# Mutations in an antibody Fv against an HPF/RaiA family protein

The target was an HPF/RaiA family ribosome-associated protein from Pseudomonadota.

Target sequence: MLIEVRTAGTTSGEQSFAEVKAEVHAALDQYGDRLRRIDVHLSDAAGRKSGHDDKSCMIEARRDGCEPIVVTHLDSTMEKAIHGAIHDLKRSVQSALGKEAARDQRRDHH

Starting Fv, numbered sequentially along VH and along VL: VH: QVQLQESGPGLVKPSETLSLTCTVSGFSLSDYEDHWVRQAPGKGLEWLGVIDSDGYTDYNTPFTSRLTISVDTSKNQFSLKLSSVTAADTAVYYCARDTLNFDTHWGQGTLVTVSS VL: EIVLTQSPDFQSVTPKEKVTITCRASQSVNKLLHWYQQKPDQSPKLLIKHASILESGIPSRFSGSGSGTDFTLTINSLEAEDAATYYCQQSFQDPFTFGQGTKLEIK

Structure prediction before any mutation:
């Protein structure tokens, strides 16, 4: 599972990217055989209505033969935007892949 | 079987803090999320926020300045604190736990009235 | 935030008729859309999860369909006990949101 982190004109340090990659890896490690690529896009977004939630994290999870799973979370800090996006991504990935894994597996029954 | 029970004062004075606890019992398998939802009398359902098994929290936008959700894993409990309450915060408060596959369990709900 | 709009807000229905309730999302929620039934003084009861999966113990006259932005709950051959308020809810992204509700009454 390849994880890439990008920014859209925002300032970030290389250590920050390493932390984001580690957090995404830990959250999705159980699906590593089924997710080929995770792309994380960090940006400063205009606030929705009051300008307080101006940090954006969009995550795209790709797997073979399927449409990508895409989530976006806005928050007041980049750290919170990343955590929220990862949280949303886990729900979508678990829904899509957890059913496939449970159906596929384990069983000698049918 | 997972069961949830809300507890806390049913009456809170305006400007004070509403505080509720949800006690979870039964077996839980994997990653889960704990939610608070409320319903004002005669109105629809309103999601307040979440705390997950990793301690991540997220709050609905109107409540970000007043709401705190926390967990006490040693007691298998999670809690809600809503500060600076008004009559508009009068509602039935529900706790709920779900898995990421949406195996969801709700408490019975507890009415909290905000009144002088 | 993802707004869920239900239709109708209220419906008075004769027993044994077919009832259809719709839920439209302001953006795609894929299949992460769920349906609840709520009777007075009770907690919400999950009927359908992930758009179309019937929850255990729910009568087969309930069904759900849809993906993306347009979803439908169907009650085939309405029973008197189905008089309740019905809510759709999305779990695609925070904040979770509910539709405004559809109240069904028996004629």
């Amino acid at each position: 599972m390849l994880i890439e982190v990008r920014t859209a004109g925002t300032t970030s340090g290389e250590q920050s990217f390493a932390e984001v990659k580690a957090e995404v890896h830990a959250a999705l490690d159980q699906y590593g055989d089924r997710l080929r690529r995770i792309d994380v896009h960090l940006s400063d977004a205009a606030g929705r209505k009051s300008g307080h939630d101006d940090k954006s994290c969009m995550i795209e999870a790709r797997r073979d033969g399927c449409e990508p799973i895409v989530v976006t979370h806005l928050d007041s800090t980049m750290e919170k935007a990343i955590h929220g996006a990862i949280h949303d991504l886990k729900r979508s990935v678990q829904s899509a892949l957890g059913k496939e894994a449970a159906r596929d597996q384990r069983r000698d029954h049918h | 079987q997972v069961q949830l029970q809300e507890s806390g004062p049913g009456l809170v004075k305006p400007s004070e803090t509403l505080s509720l606890t949800c006690t979870v019992s039964g077996f839980s398998l994997s990653d889960y999320e704990d939610h608070w939802v409320r319903q004002a009398p005669g109105k629809g359902l309103e999601w307040l926020g979440v705390i997950d098994s990793d301690g991540y929290t997220d709050y609905n936008t109107p409540f970000t300045s007043r709401l705190t959700i926390s967990v006490d894993t040693s007691k298998n409990q999670f809690s809600l604190k809503l500060s600076s309450v008004t009559a508009a915060d009068t509602a039935v408060y529900y706790c709920a736990r779900d898995t990421l596959n949406f195996d969801t369990h709700w408490g019975q709900g507890t009415l909290v009235t905000v009144s002088s | 935030e993802i707004v869920l709009t239900q239709s109708p807000d209220f419906q008075s229905v004769t027993p044994k008729e077919k009832v259809t309730i719709t839920c439209r999302a302001s953006q795609s929620v894929n299949k992460l859309l769920h349906w609840y039934q709520q009777k007075p003084d009770q907690s919400p009861k999950l009927l359908i999860k992930h758009a179309s999966i019937l929850e255990s113990g729910i009568p087969s006259r309930f069904s759900g369909s849809g993906s993306g932005t347009d979803f439908t709950l169907t009650i085939n051959s309405l029973e008197a006990e189905d008089a309740a308020t019905y809510y759709c809810q999305q779990s695609f992204q925070d904040p979770f949101t509910f539709g405004q509700g559809t109240k069904l009454e028996i004629k």

All structures and effects described here were predicted by computation, and none was measured in an experiment.

## VH D58N

In the starting Fv, the first template, VH D58 of CDR-H2 lay near another acid, target D75. The asparagine mutant scored about level with the template and was not kept. VH N58 only grazed target H73 and D75, and VH E33 stopped packing against target R91. Relieving this charge repulsion apparently brought no net benefit.

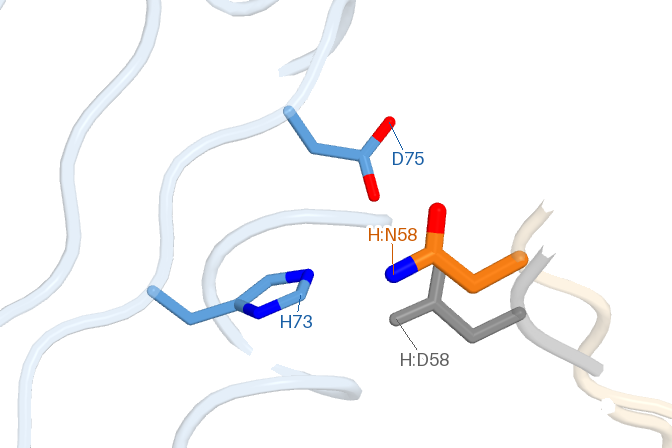
VH D58N beside target H73 and D75, with the old side chain gray, the new one orange and target residues blue. Dashes in these pictures mark polar contacts in a single prediction; the text counts only contacts that most of the models share.

## VH Y56L

The ring of VH Y56, in CDR-H2, rested on a target helix at H83, G84 and H87. Leucine was predicted to weaken binding severely. The mutant could not be placed reliably on the target, perhaps because a branched side chain could not cover the surface that a flat ring found over the glycine.

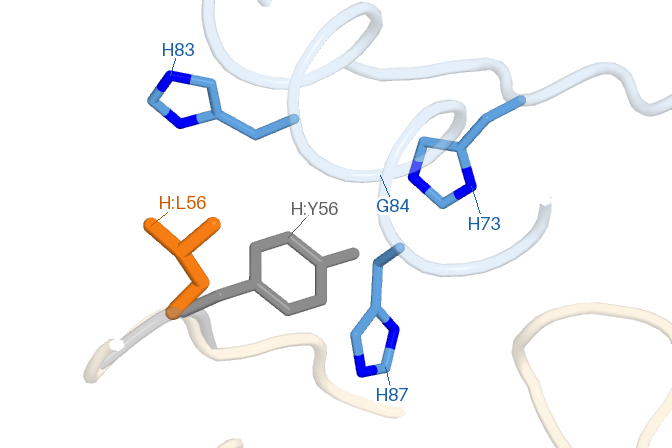
VH Y56L overlaid on the template's pose, with target H73, H83, G84 and H87.

## VH D31W and D54N

VH D31 in CDR-H1 and VH D54 in CDR-H2 each formed a salt bridge with target K90. With both replaced, predicted affinity decreased sharply. No dependable complex emerged. Leaving the lysine without these acidic partners was a plausible cause, although the bulk of tryptophan could also have interfered.

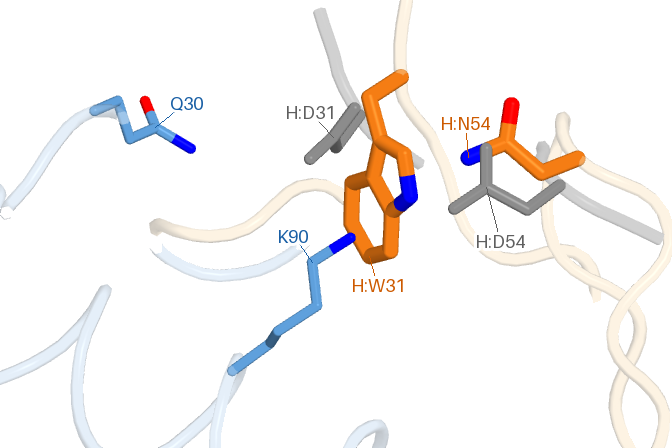
VH D31W and D54N superimposed on the template's pose, near target Q30 and K90.

## VH E33H with VL L32Q and Q93N

VH E33 lay against target H87 and R91, hydrogen bonding to the first and forming a salt bridge with the second. VL L32 touched target R91, S92 and S95, while VL Q93 hydrogen bonded to the backbone of target T72. The triple mutant scored far below the template. Its binding mode was uncertain. Both charge pairing and nonpolar packing around target R91 may have suffered, but no single mutation could be blamed.

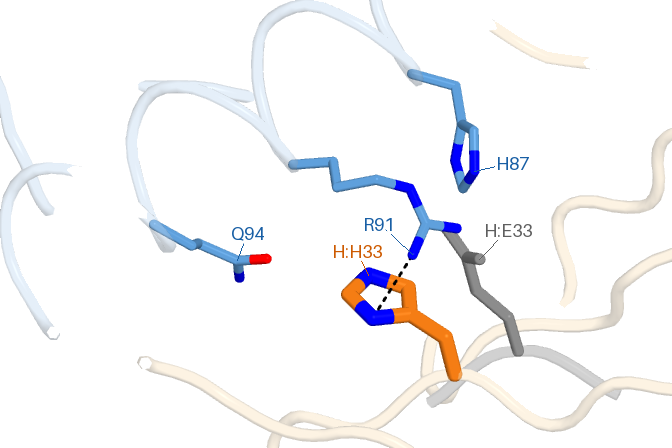
VH E33H with target H87, R91 and Q94.

## VH E33N and N101Q

This mutant exchanged VH E33, the acid beside target H87 and R91, for a shorter amide and lengthened VH N101 of CDR-H3, which brushed target Q94. The pair was predicted to be highly damaging. The modelled complex was too uncertain to read contacts from. Loss of the salt bridge was again a candidate, though its effect was not isolated.

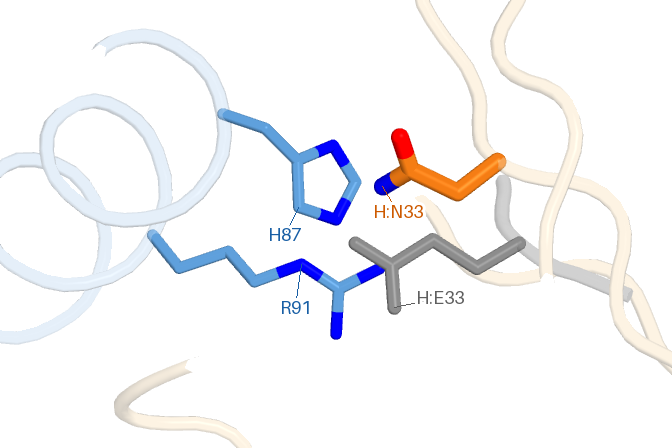
VH E33N with target H87 and R91.

## VL L32N

VL L32, the CDR-L1 residue lying against target R91, S92 and S95, was mutated alone. Predicted affinity decreased steeply. The Fv had no well-defined position on the target, suggesting that a polar amide was a poor substitute for the nonpolar surface that leucine offered this helix.

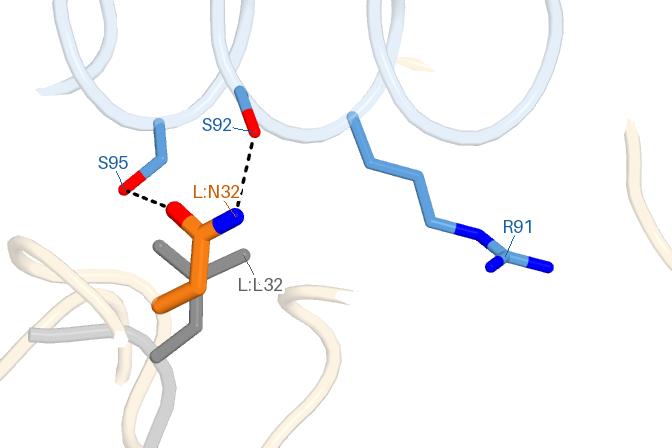
VL L32N beside target R91, S92 and S95.

## VH Y56T

Threonine replaced the tyrosine that covered target H83, G84 and H87. This mutant scored far below the template and gave no trustworthy complex. Together with the leucine result, this suggested that neither a hydroxyl nor aliphatic bulk could stand in for the reach and flat face of the ring.

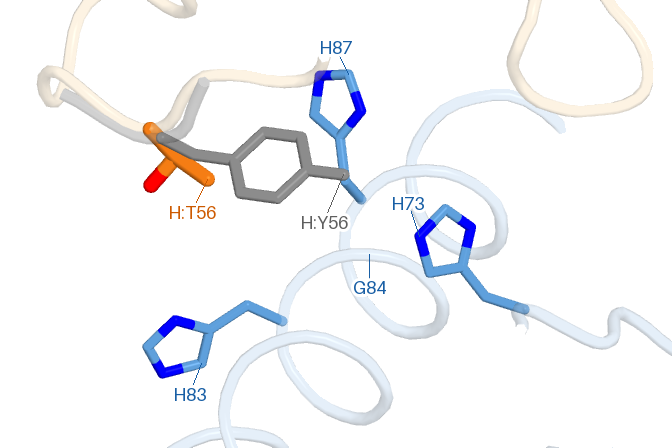
VH Y56T laid onto the template's pose, with target H73, H83, G84 and H87.

## VH D31R and Y56N with VL D94N

VH D31 paired with target K90, and VH Y56 covered target H83, G84 and H87. VL D94 of CDR-L3 formed a salt bridge with target R91 but also sat near acidic target D88. The combination was predicted to weaken binding greatly. New contacts could not be assigned. Losing the ring might have sufficed, and an arginine facing target K90 could have added repulsion.

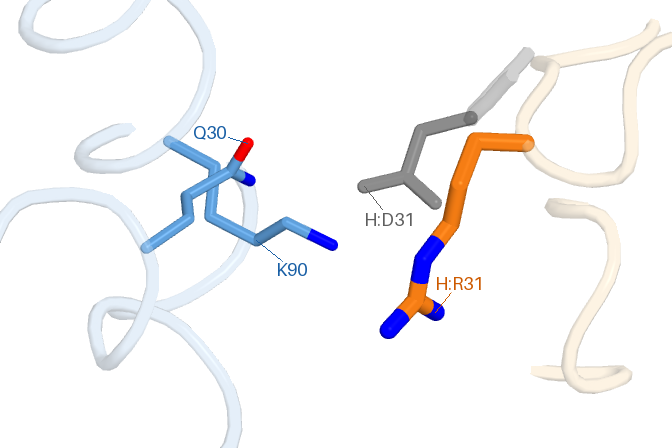
VH D31R overlaid on the template's pose, near target Q30 and K90.

## VH N101L

VH N101 made only glancing contact with target Q94. Leucine here was predicted to be very damaging, and no reliable pose was found. So slight a contact did not explain the result, though the asparagine may have helped to shape CDR-H3.

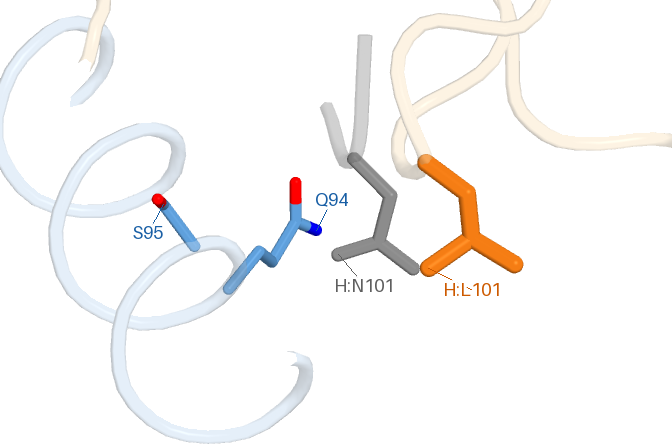
VH N101L with target Q94 and S95.

## VH D52Y with VL F92K and Q93R

The template was still the starting Fv, in which VH D52 rested against target H87. VL F92 skimmed target V70, D88, R91 and S92, and VL Q93 hydrogen bonded to the backbone of target T72. The mutant scored above the template and took its place.

VH Y52 kept the packing against target H87 and added a hydrogen bond to target R91. VL R93 preserved the backbone bond, while VL K92 made only light contacts. Hydrogen bonds also appeared from VH D54 to target H87, from VH Y56 to the backbone of target K80, and from the VL S91 backbone to target R91. VH E33 lost its hydrogen bond to target H87 and its packing against target R91. The tyrosine's longer reach plausibly helped, but the gain belonged to the three mutations together.

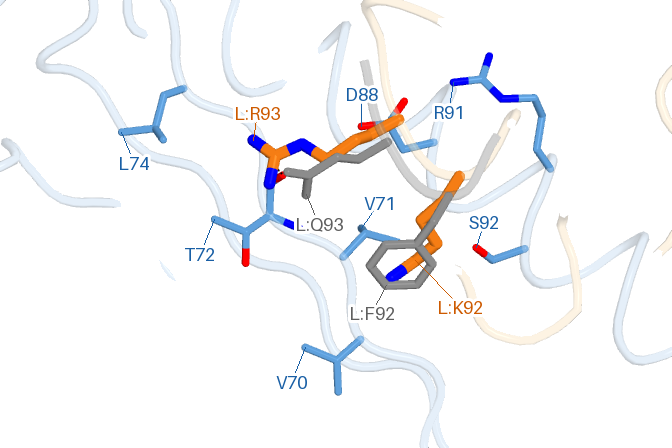
VL F92K and Q93R with target V70, V71, T72, L74, D88, R91 and S92.

## VH Y52F with VL K31F and D94S

In the new template, VH Y52 spanned target H87 and R91, VL K31 lightly touched target S95 and K99, and VL D94 paired with target R91 near D88. Predicted affinity decreased with these three mutations.

VH F52 still lay against target H87 but could not hydrogen bond to target R91, and VL S94 gave up the salt bridge, merely grazing target H73. VH Y56 lost its bond to the target K80 backbone. Target K99 gained packing from VL F31 and a hydrogen bond from VL S52, which apparently did not offset the losses.

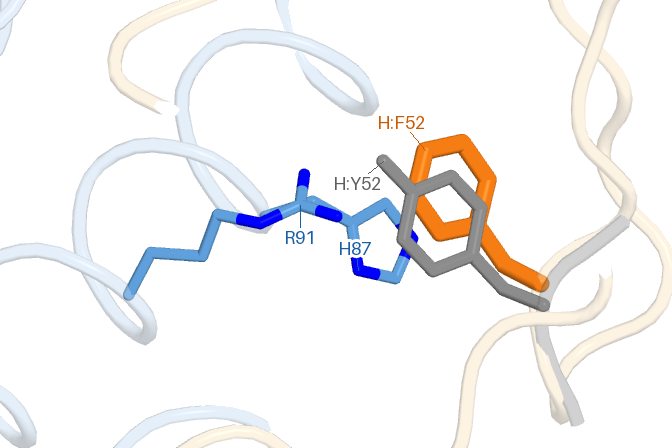
VH Y52F with target H87 and R91.

## VH Y52T

Only VH Y52, which touched target H87 and hydrogen bonded to target R91, was changed. Threonine was predicted to weaken binding substantially. It retained the contact with target H87 but not the bond to R91. Hydrogen bonds were also lost from VH D54, Y56 and N101 to target H87, the K80 backbone and Q94, respectively. The tyrosine therefore seemed to help seat the surrounding loops.

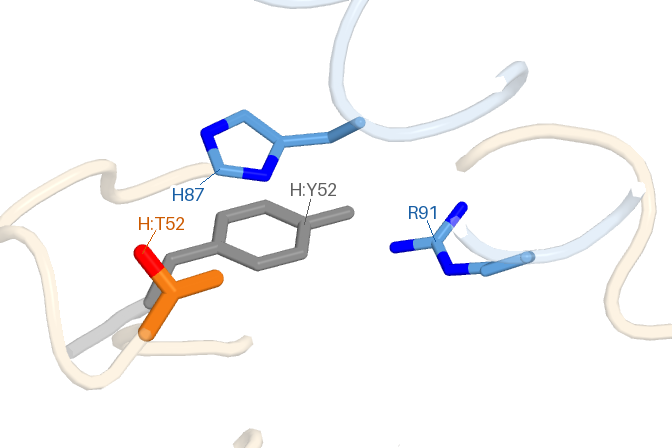
VH Y52T beside target H87 and R91.

## VH Y52H and D58S

Histidine replaced the tyrosine contacting target H87 and R91, and serine replaced the acid near target D75. The double mutant scored below the template. VH H52 packed against and hydrogen bonded to target H87, while VH S58 made no lasting contact. Target R91 lost its bonds to VH position 52 and the VL S91 backbone, and VH Y56 lost its bond to target K80. Every replacement of VH Y52 had thus dropped the link to target R91, suggesting that ring and hydroxyl both mattered, although only threonine was tried alone.

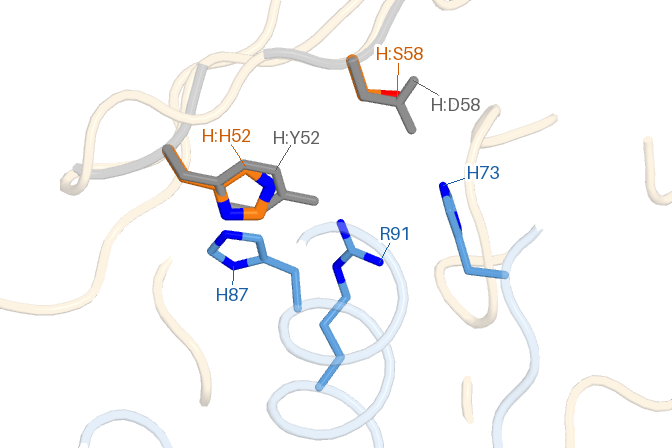
VH Y52H and D58S with target H73, H87 and R91.

## VL S52D and D94T

VL S52 in CDR-L2 had no consistent target contact, and VL D94 lay between an attractive target R91 and a repulsive target D88. The pair was predicted to be advantageous, and this mutant became the template.

VL D52 formed a salt bridge with target K99, against which VL I53 now packed. VL T94 only brushed target H73 and D88, and VL L32 lost its packing against target R91. In effect, a negative charge had moved from mixed surroundings to a site beside a lysine. That probably explained the gain, though neither mutation was tested separately.

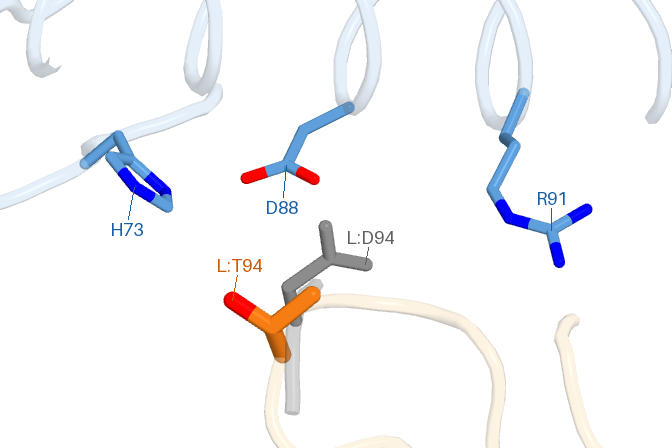
VL D94T with target H73, D88 and R91.

## VL K31S

In this template, VL K31 of CDR-L1 held its positive charge close to target K99. Predicted affinity increased with serine, and the mutation was carried forward. VL S31 packed against target K99, and VL L32 regained its contact with target R91. A small neutral residue likely removed the repulsion and made room for the target lysine.

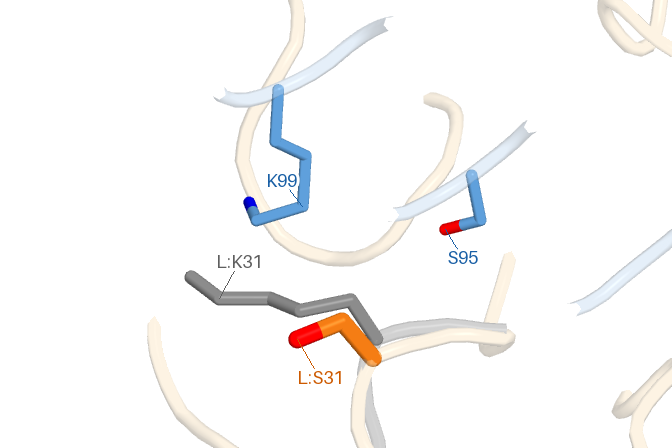
VL K31S beside target S95 and K99.

## VL L32F, H50F and S91A

VL L32 touched target R91, S92 and S95. VL H50 lay against target S95 and K99, with a backbone hydrogen bond to the latter, and the VL S91 backbone bonded to target R91. The mutant scored far below the template and was discarded. Its position on the target was unresolved. Two phenyl rings may have crowded the helix, but the individual effects could not be separated.

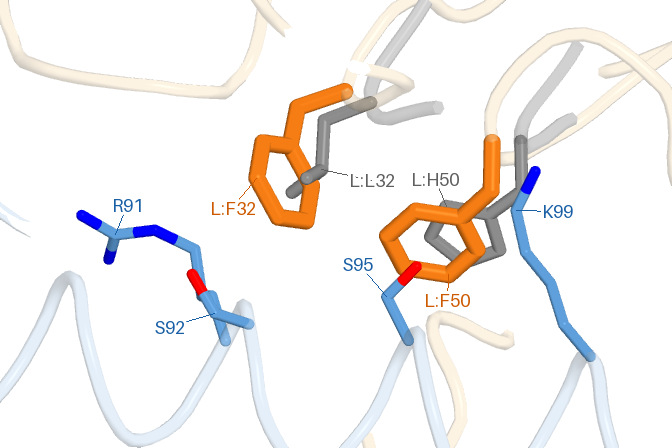
VL L32F and H50F with target R91, S92, S95 and K99.

## VH D52Y with VL K31S, S52D, F92K, Q93R and D94T

The best design carried these six mutations, which together were predicted to strengthen binding greatly over the starting Fv. Its interface was modelled with confidence.

Final Fv: VH: QVQLQESGPGLVKPSETLSLTCTVSGFSLSDYEDHWVRQAPGKGLEWLGVIYSDGYTDYNTPFTSRLTISVDTSKNQFSLKLSSVTAADTAVYYCARDTLNFDTHWGQGTLVTVSS VL: EIVLTQSPDFQSVTPKEKVTITCRASQSVNSLLHWYQQKPDQSPKLLIKHADILESGIPSRFSGSGSGTDFTLTINSLEAEDAATYYCQQSKRTPFTFGQGTKLEIK

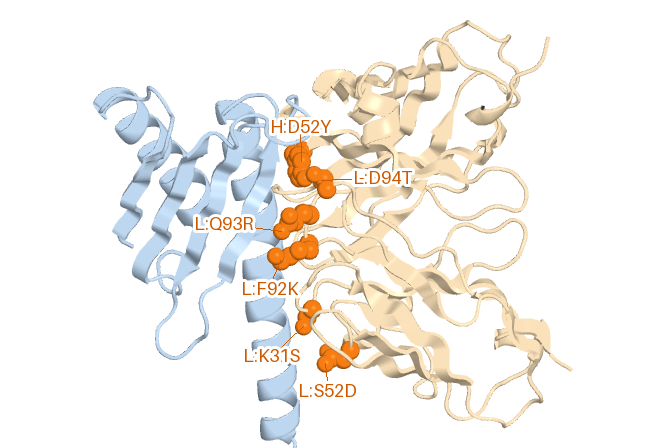
The whole final complex, with the target pale blue, the Fv pale orange and side chains that differ from the start as orange spheres.

## What the predictions favored

The predictions favored a binder that followed the target helix from K80 to K99, with tyrosines at VH 52 and 56 around target H87. In the final model, VH Y52 hydrogen bonded to target R91, and VH Y56 to target H73, D75 and the K80 backbone.

Acids suited the helix's basic residues: VH D31 for target K90, VH E33 for target R91 and VL D52 for target K99. Nonpolar packing came from VH L100 on target K90 and Q94, VL L32 on target R91, S92 and S95, and VL F96 on target R91. VL H50, VL I53 and a small neutral VL S31 surrounded target K99, while polar VH D54 and N101 hydrogen bonded to target H87 and Q94, respectively.

The predictions argued against shrinking either tyrosine, making VL L32 polar, putting leucine at VH 101 or leaving a positive charge beside target K99. Removing the VH acids facing target K90 and R91 also looked unfavorable, although that evidence came only from combined mutations.